# Shaping an antibody Fv against monooxygenase YcnE

The target is monooxygenase YcnE from unclassified Methanosarcinaceae, possibly a single domain of it: MFIVLAQFKIKPGTKDEFIRLAGPLVMGSRAEVGCLSYELFESTERENVLIIVEKWIDRAVFENHVATAHFEIFGKTAGPLLIEERDVRMYPAYEECQ

The starting antibody Fv has these VH and VL chains: VH: DVQLVESGGGLVQPGGSRKLSCSASGFDIKKYQMHWVRQAPEKGLEWVAYIEGYSSKAYYADTVKGRFTISRDDPKNTLFLQMTSLRSEDTAMYYCVRIGYVDPYQYFMFWGQGTTLTVSS VL: DIVMTQATSSVPVTPGESVSISCRSSKSFHYSDGNSLVYWFLQRPGQSPQLLIYRASNRASGVPDRFSGSGSGTAFTLTISRLEAEDVGVYYCMQMLQEPLTFGAGTKLELK

Here is the predicted structure of the unmutated complex.
């Protein structure tokens, strides 16, 4: 499993627009082969901070994801709303059974 | 409402060519991952190809790679499957399939009615 | 390629009973959050396939709650509680973990 945490710090007053622009990204990503989950969250404590929590079967599938049109379009359209470059953390991982 | 209507099937000789069409209504075909799935007579389902939304990036089953090409015409809202070097094993009902979420909470997979291709002498 | 195996090709059924259909994958889907990329379809006689279950355990929109999916790892099950006569047809499992996408051979439910 390959986990990606993509954090966004956005300009005040732009949250509704950011979420609207993320809609096609989230729905397109969830339809990709090997996408285990793809969810957008907002911070309850840090205003104008959002995170996408992504789970992919492996790194190769994630590399296909970053080559998609919905990924590229979101980067171009949402970029102006960011106060800094997005923070992307990637982790090879496995899920422990309980 | 979402509707997918396949056409272009019929009888073709081995080694021949055929282009299948899928007309979409109720949604914008360019936004969604689109698939072709086939079913041989009295057989199960076999995935054939899919094309990504907003791009021309496509993927094929090994059984059709190099012979079939999936494409779409976004202004006409139509998906295509160009088939060449047809074999008797390609005889099947061909379905057009849209995959994806309608909204964050509803996953749909829409199937057309199918069009029958018969590859026979 | 991932092989999806439905070992049972046909199951005779009676309306009102509960029925389980099995599907086994050649590759493990070890995800405890129910995000195994396994899908279930019903094809009624003379009709196109209809999605019943996505990601192993989630009912598609408009699918009755008598249909449920379960499983993880390599073993997946579709369960129909209180089967109705309209539930007869062929049930397919499919994986979307990796290309090529692959289906099971199908399990036919038919009235006794």

The site includes a helix bearing target Met27, Arg30 and Ala31, the following stretch through Val33, Gly34 and Leu36, and a second helical region around Ala69. Target Met1 and Ile57 lie on the VL side. All structures and binding changes here are computational predictions, with no measurement to confirm them.

Numbering runs sequentially along each chain. Binder residues are marked VH or VL, and each design is compared with the baseline, the best design up to that point.

## The surface around Ala31 and Leu36

Design 1. True or false: VH p.Gln33Arg + VL p.Tyr31Trp would outperform the baseline in binding the target?

Result: False, it is predicted to underperform. In the baseline, VH Gln33 in CDR-H1 hydrogen-bonds to the backbone of target Ala31, while VL Tyr31 in CDR-L1 rests against target Met1, Leu36 and Ile57. The variant has no reliable modelled pose. Both replacements are larger and may crowd the interface, but their effects cannot be separated.

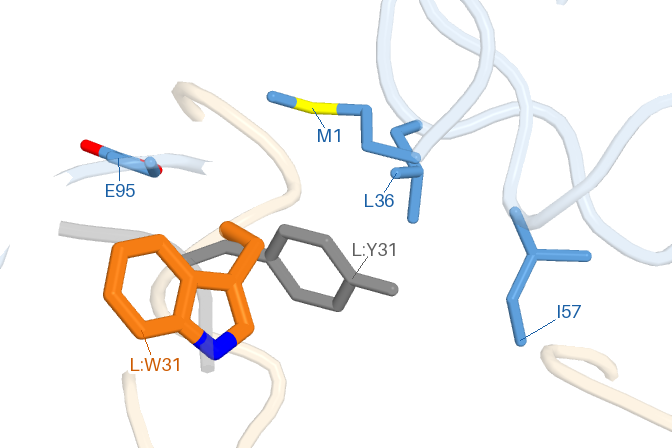
VL p.Tyr31Trp near target Met1, Leu36, Ile57 and Glu95, with the old side chain gray, the new one orange and the target blue. Only one of the repeated predictions is pictured each time, with dashes for its possible hydrogen bonds; the text counts only contacts that most of the models share.

Design 2. Does VL p.Leu97Ile disrupt association with the target?

Result: Yes, association is predicted to suffer. VL Leu97 in CDR-L3 lies against target Ile57. Isoleucine is similarly hydrophobic but branches nearer the backbone, which may fit poorly in this setting. The variant's placement is too uncertain to check that idea.

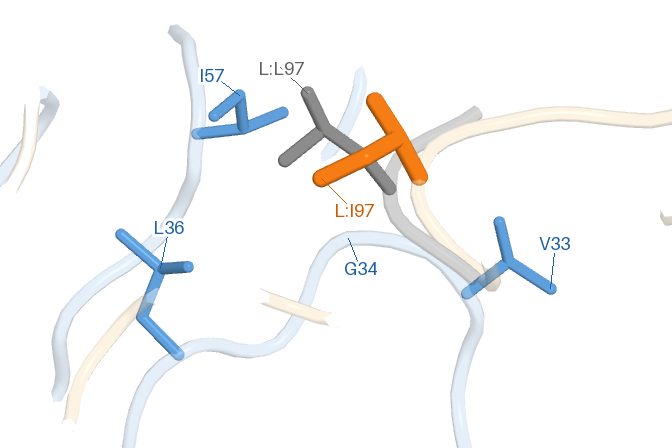
VL p.Leu97Ile with target Val33, Gly34, Leu36 and Ile57.

Design 3. How does VH p.Lys57Ile + VL p.Arg55Trp bind compared with the baseline?

Result: It is predicted to bind more weakly. VH Lys57 in CDR-H2 only grazes target Asn64 and Ala67, and VL Arg55 in CDR-L2 brushes target Leu36. Both flexible, positive side chains become hydrophobic, and no dependable pose emerges. Such light contacts do little to explain the loss.

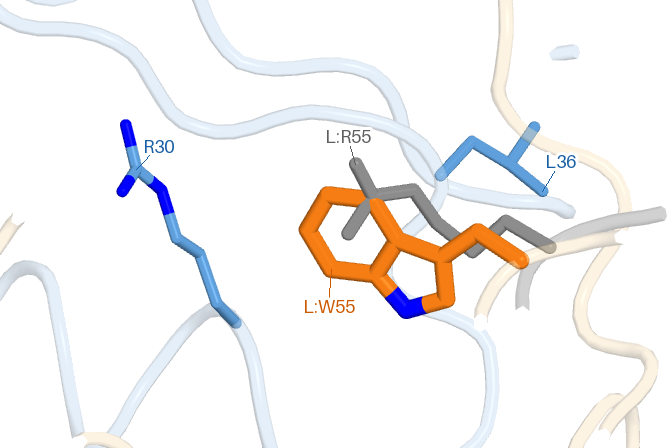
VL p.Arg55Trp beside target Arg30 and Leu36.

Design 4. Does binding survive VH p.Tyr101Leu + VL p.Gln98Ile intact?

Result: No, predicted binding weakens. VH Tyr101 in CDR-H3 lies against target Arg30, whereas VL Gln98 in CDR-L3 hardly reaches target Val33. An aromatic ring offers arginine a broad face that leucine lacks. That is a plausible cost, but there are two mutations and no trustworthy pose.

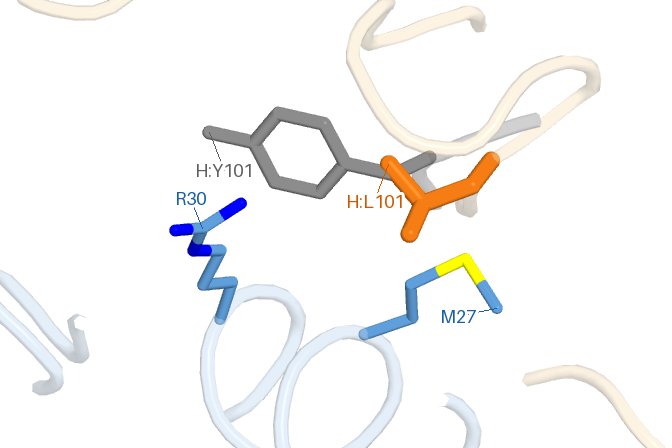
VH p.Tyr101Leu, overlaid on the baseline pose, with target Met27 and Arg30.

Design 5. True or false: VH p.Gln33Ala would outperform the baseline?

Result: False, it is expected to underperform. Alanine lacks the amide through which VH Gln33 bonds to the target Ala31 backbone, and the complex can no longer be placed with confidence. This single mutation suggests that glutamine's reach and hydrogen bond help position the binder.

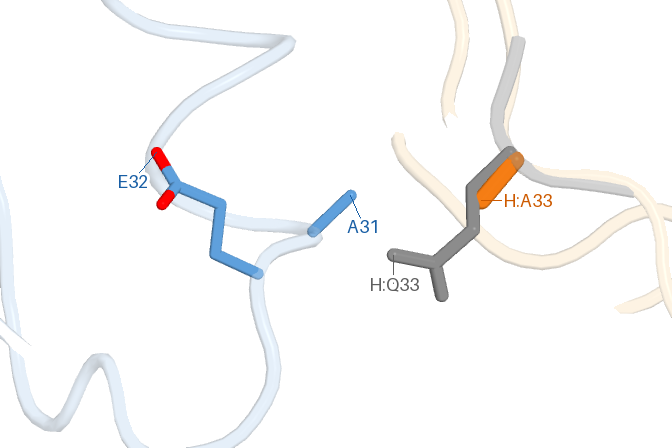
VH p.Gln33Ala, overlaid on the baseline pose, near target Ala31 and Glu32.

## CDR-H3 and the Met27–Arg30 helix

Design 6. Does VH p.Val102Asp + VH p.Tyr107Phe disrupt association?

Result: No, association is predicted to improve, and both mutations enter the baseline. VH residue 102 skims target Met27 as either valine or aspartate, and VH residue 107 has no persistent target contact in either form. VL Asn35 even loses its hydrogen bond to the target Leu36 backbone. The contacts do not explain the gain, though an effect on loop shape is possible.

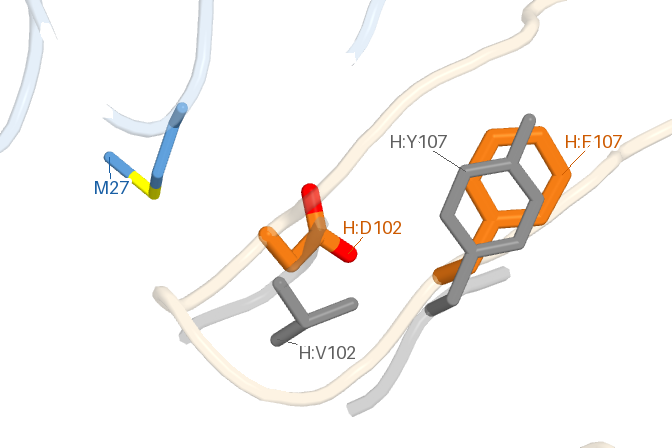
VH p.Val102Asp + VH p.Tyr107Phe, shown with target Met27.

Design 7. How does VH p.Tyr101Trp + VH p.Tyr105Glu bind compared with the baseline?

Result: It binds more weakly in the prediction. VH Tyr101 now covers target Met27 as well as Arg30, and tryptophan keeps both contacts. VH Tyr105 lightly touches target Arg30, but glutamate makes no lasting contact there despite its complementary charge. VH Glu52 gains contact with target Thr68. Either the larger ring at VH 101 or the missing ring at VH 105 could be responsible.

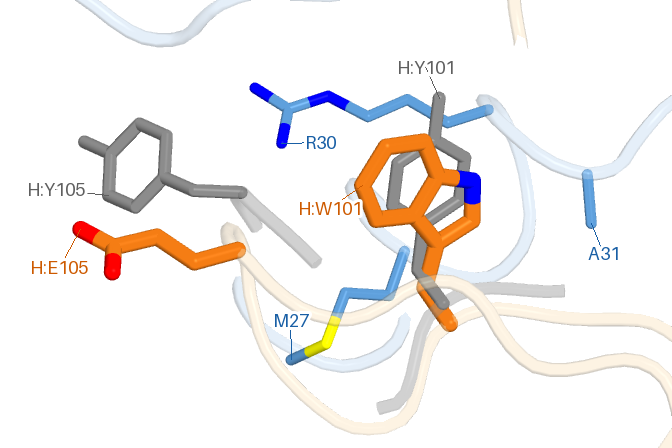
VH p.Tyr101Trp + VH p.Tyr105Glu with target Met27, Arg30 and Ala31.

Design 8. Does binding survive VH p.Tyr101Glu intact?

Result: No, computed binding weakens. The glutamate stays against target Arg30 and forms a salt bridge with it, but gives up target Met27. VL Arg55 trades its baseline hydrogen bonds to the target Cys35 and Leu36 backbone for one to the Arg30 backbone, and VH Glu52 again meets target Thr68. The charge pair apparently cannot repay the lost ring packing and the rearranged bonds.

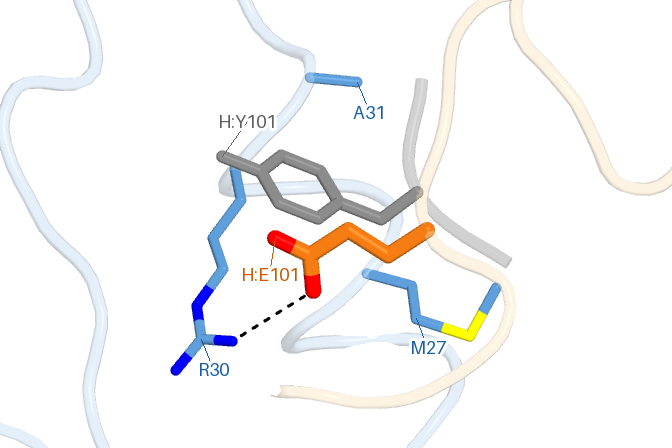
VH p.Tyr101Glu beside target Met27, Arg30 and Ala31.

## The Val33 loop and its flanks

Design 9. True or false: VL p.Tyr31His + VL p.Glu99Asp would outperform the baseline?

Result: False, the two are predicted roughly to tie, and the baseline stays. VL His31 keeps tyrosine's contact with target Leu36 but not Met1. In CDR-L3, VL Asp99 lies against target Val33 as glutamate does. Elsewhere, VH Tyr105 gains packing on target Gly23 and Met27, while hydrogen bonds from the VH Pro104 backbone to target Arg30 and from VL Ser32 to target Glu95 disappear. These changes may cancel.

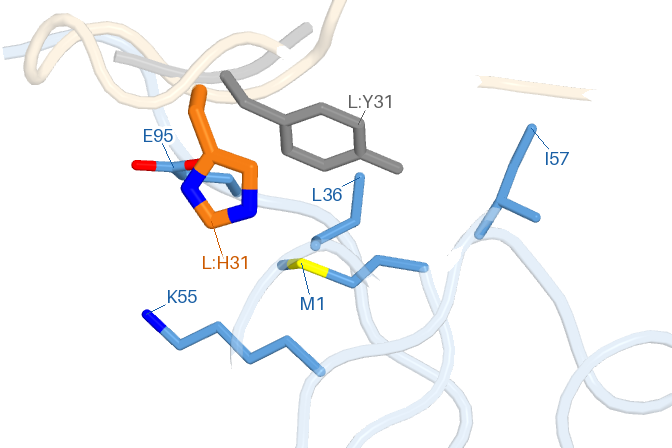
VL p.Tyr31His among target Met1, Leu36, Lys55, Ile57 and Glu95.

Design 10. Does VH p.Tyr101Val + VL p.Tyr31Trp disrupt association?

Result: Yes, the predicted disruption is severe, leaving no credible pose. Valine is probably too short to span target Met27 and Arg30 as VH Tyr101 does, and tryptophan may be too bulky for VL Tyr31's place against target Met1 and Leu36. Both designs containing VL Trp31 lose ground, but neither tests it alone.

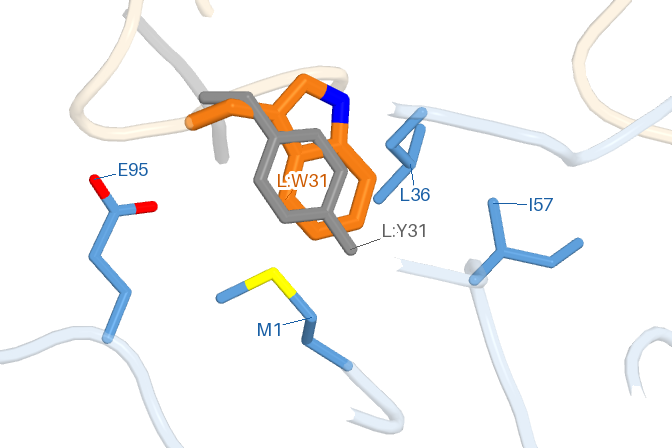
VL p.Tyr31Trp with target Met1, Leu36, Ile57 and Glu95.

Design 11. How does VH p.Glu52Val bind compared with the baseline?

Result: It is expected to bind more weakly. VH Glu52 in CDR-H2 sits at the fringe of target Thr68 and Ala69, and valine settles against Thr68. The added packing brings no net benefit, perhaps because this edge suits a longer side chain able to hydrogen-bond.

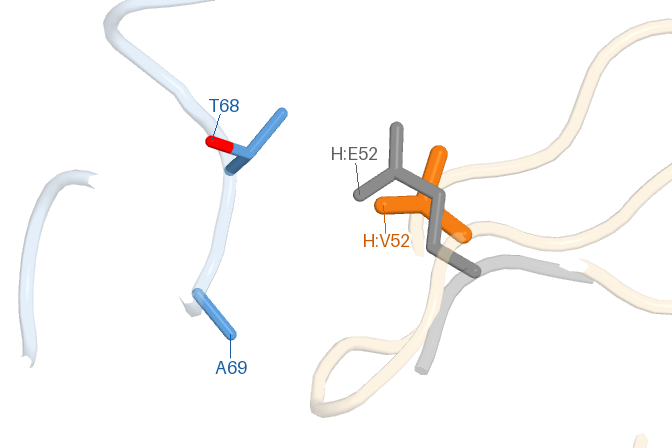
VH p.Glu52Val next to target Thr68 and Ala69.

Design 12. Does binding survive VH p.Tyr101Asp + VL p.Leu101Tyr intact?

Result: No, predicted binding weakens sharply, and the pose becomes unreliable. Aspartate removes the VH ring that covers target Met27 and Arg30. In CDR-L3, tyrosine replaces the smaller VL leucine that nestles against target Val33. Lost packing at one spot and crowding at the other are both plausible.

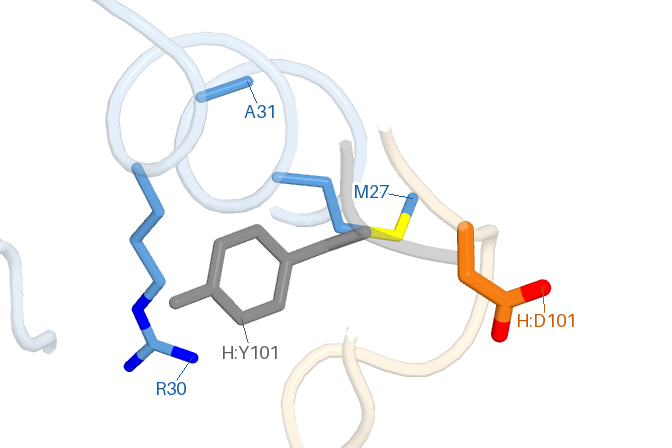
VH p.Tyr101Asp, overlaid on the baseline pose, with target Met27, Arg30 and Ala31.

Design 13. True or false: VH p.Pro104Arg + VL p.Leu97Ile would outperform the baseline?

Result: True, it is predicted to do so, and both mutations carry forward. VH Arg104 lacks proline's backbone hydrogen bond to target Arg30 and finds no stable partner. VL Ile97 still meets target Ile57 but loses leucine's backbone bond with target Gly34. Meanwhile, VH Tyr105 gains packing on target Val26 and Met27, and VL Arg55 bonds to the target Arg30 backbone.

The benefit may come from CDR-H3 resettling on the helix. VL p.Leu97Ile alone was unfavorable in design 2, so its effect may depend on context, or its partner may outweigh it.

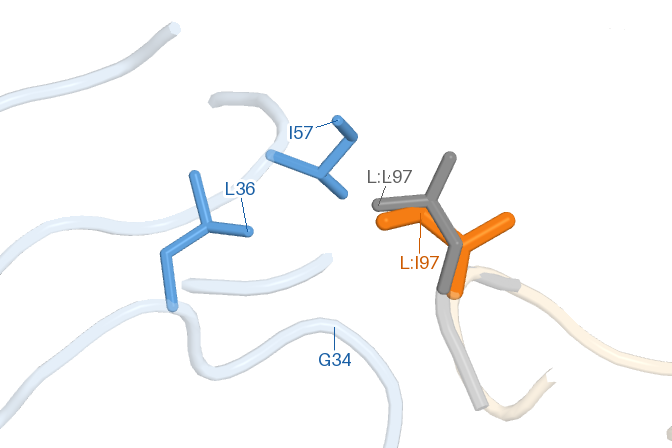
VL p.Leu97Ile near target Gly34, Leu36 and Ile57.

## CDR-H2 and the Ala69 region

Design 14. Does VH p.Ser55Gly disrupt association?

Result: No, modelled association is promoted, and the mutation joins the baseline. VH Ser55 has no regular target contact, while glycine just reaches target Ala69. VH Glu52 now lies against Ala69 and hydrogen-bonds to its backbone, and VH Gln33 adds packing on target Ala31. Glycine's small size and backbone freedom probably let the loop sit closer.

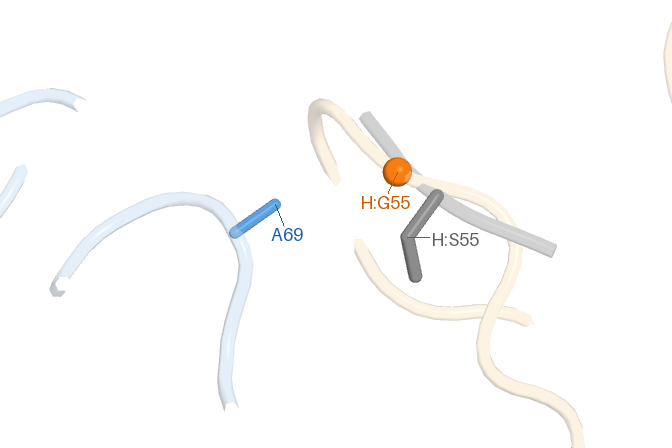
VH p.Ser55Gly beside target Ala69.

Design 15. How does VH p.Gly53Pro + VH p.Arg104Pro bind compared with the baseline?

Result: It is predicted to bind more tightly, and both mutations are kept. VH Pro53 retains glycine's glancing contact with target Ala69 and adds one with His70. VH residue 104 returns to proline, still without a sustained contact, and VH Tyr105 loses packing on target Arg30. The prolines may steady their loops, but the contacts offer little explanation and neither mutation can be credited alone.

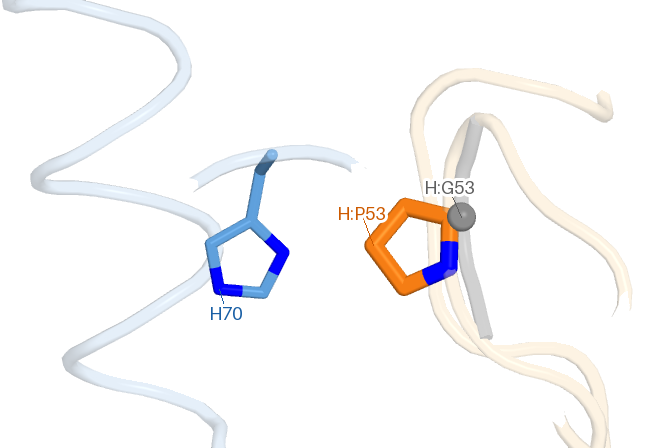
VH p.Gly53Pro near target His70.

## The whole interface

Design 15 is the best overall, with a confidently modelled interface and far better predicted binding than the start. It carries VH p.Gly53Pro + VH p.Ser55Gly + VH p.Val102Asp + VH p.Tyr107Phe + VL p.Leu97Ile.

Its sequence is: VH: DVQLVESGGGLVQPGGSRKLSCSASGFDIKKYQMHWVRQAPEKGLEWVAYIEPYGSKAYYADTVKGRFTISRDDPKNTLFLQMTSLRSEDTAMYYCVRIGYDDPYQFFMFWGQGTTLTVSS VL: DIVMTQATSSVPVTPGESVSISCRSSKSFHYSDGNSLVYWFLQRPGQSPQLLIYRASNRASGVPDRFSGSGSGTAFTLTISRLEAEDVGVYYCMQMIQEPLTFGAGTKLELK

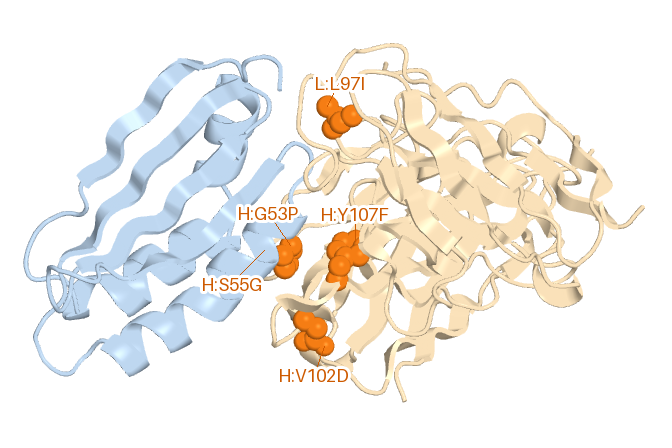
The final complex, with the target pale blue, the binder pale orange and side chains that differ from the start as orange spheres.

The predictions favor aromatic cover over the first helix. VH Tyr101 spans target Met27, Arg30 and Ala31, and VH Tyr105 covers target Val26 and Met27. VH Tyr54 extends the packing to target Pro24 and Ile73, though it was never varied.

They also favor polar groups that reach the target's backbone: VH Gln33 to Ala31, VH Glu52 to Ala69, and VL Arg55 to Cys35 and Leu36. Glycine at VH 55 appears to help CDR-H2 make its approach.

In the final model, the backbones of VL Met96 and Ile97 both bond to target Gly34, and VL Ile97 rests on target Ile57. VH Tyr50, VL Glu99 and VL Leu101 surround target Val33, while VL Tyr31 and Leu37 cover target Leu36.

The predictions argue most directly against alanine at VH 33, valine at VH 52 and glutamate at VH 101, even with its salt bridge. Paired mutations add weaker warnings against other replacements of VH Tyr101 and against bulky rings at VL 31, 55 and 101. What they favor overall is keeping the tyrosine packing and backbone hydrogen bonds while adjusting the loops that present them.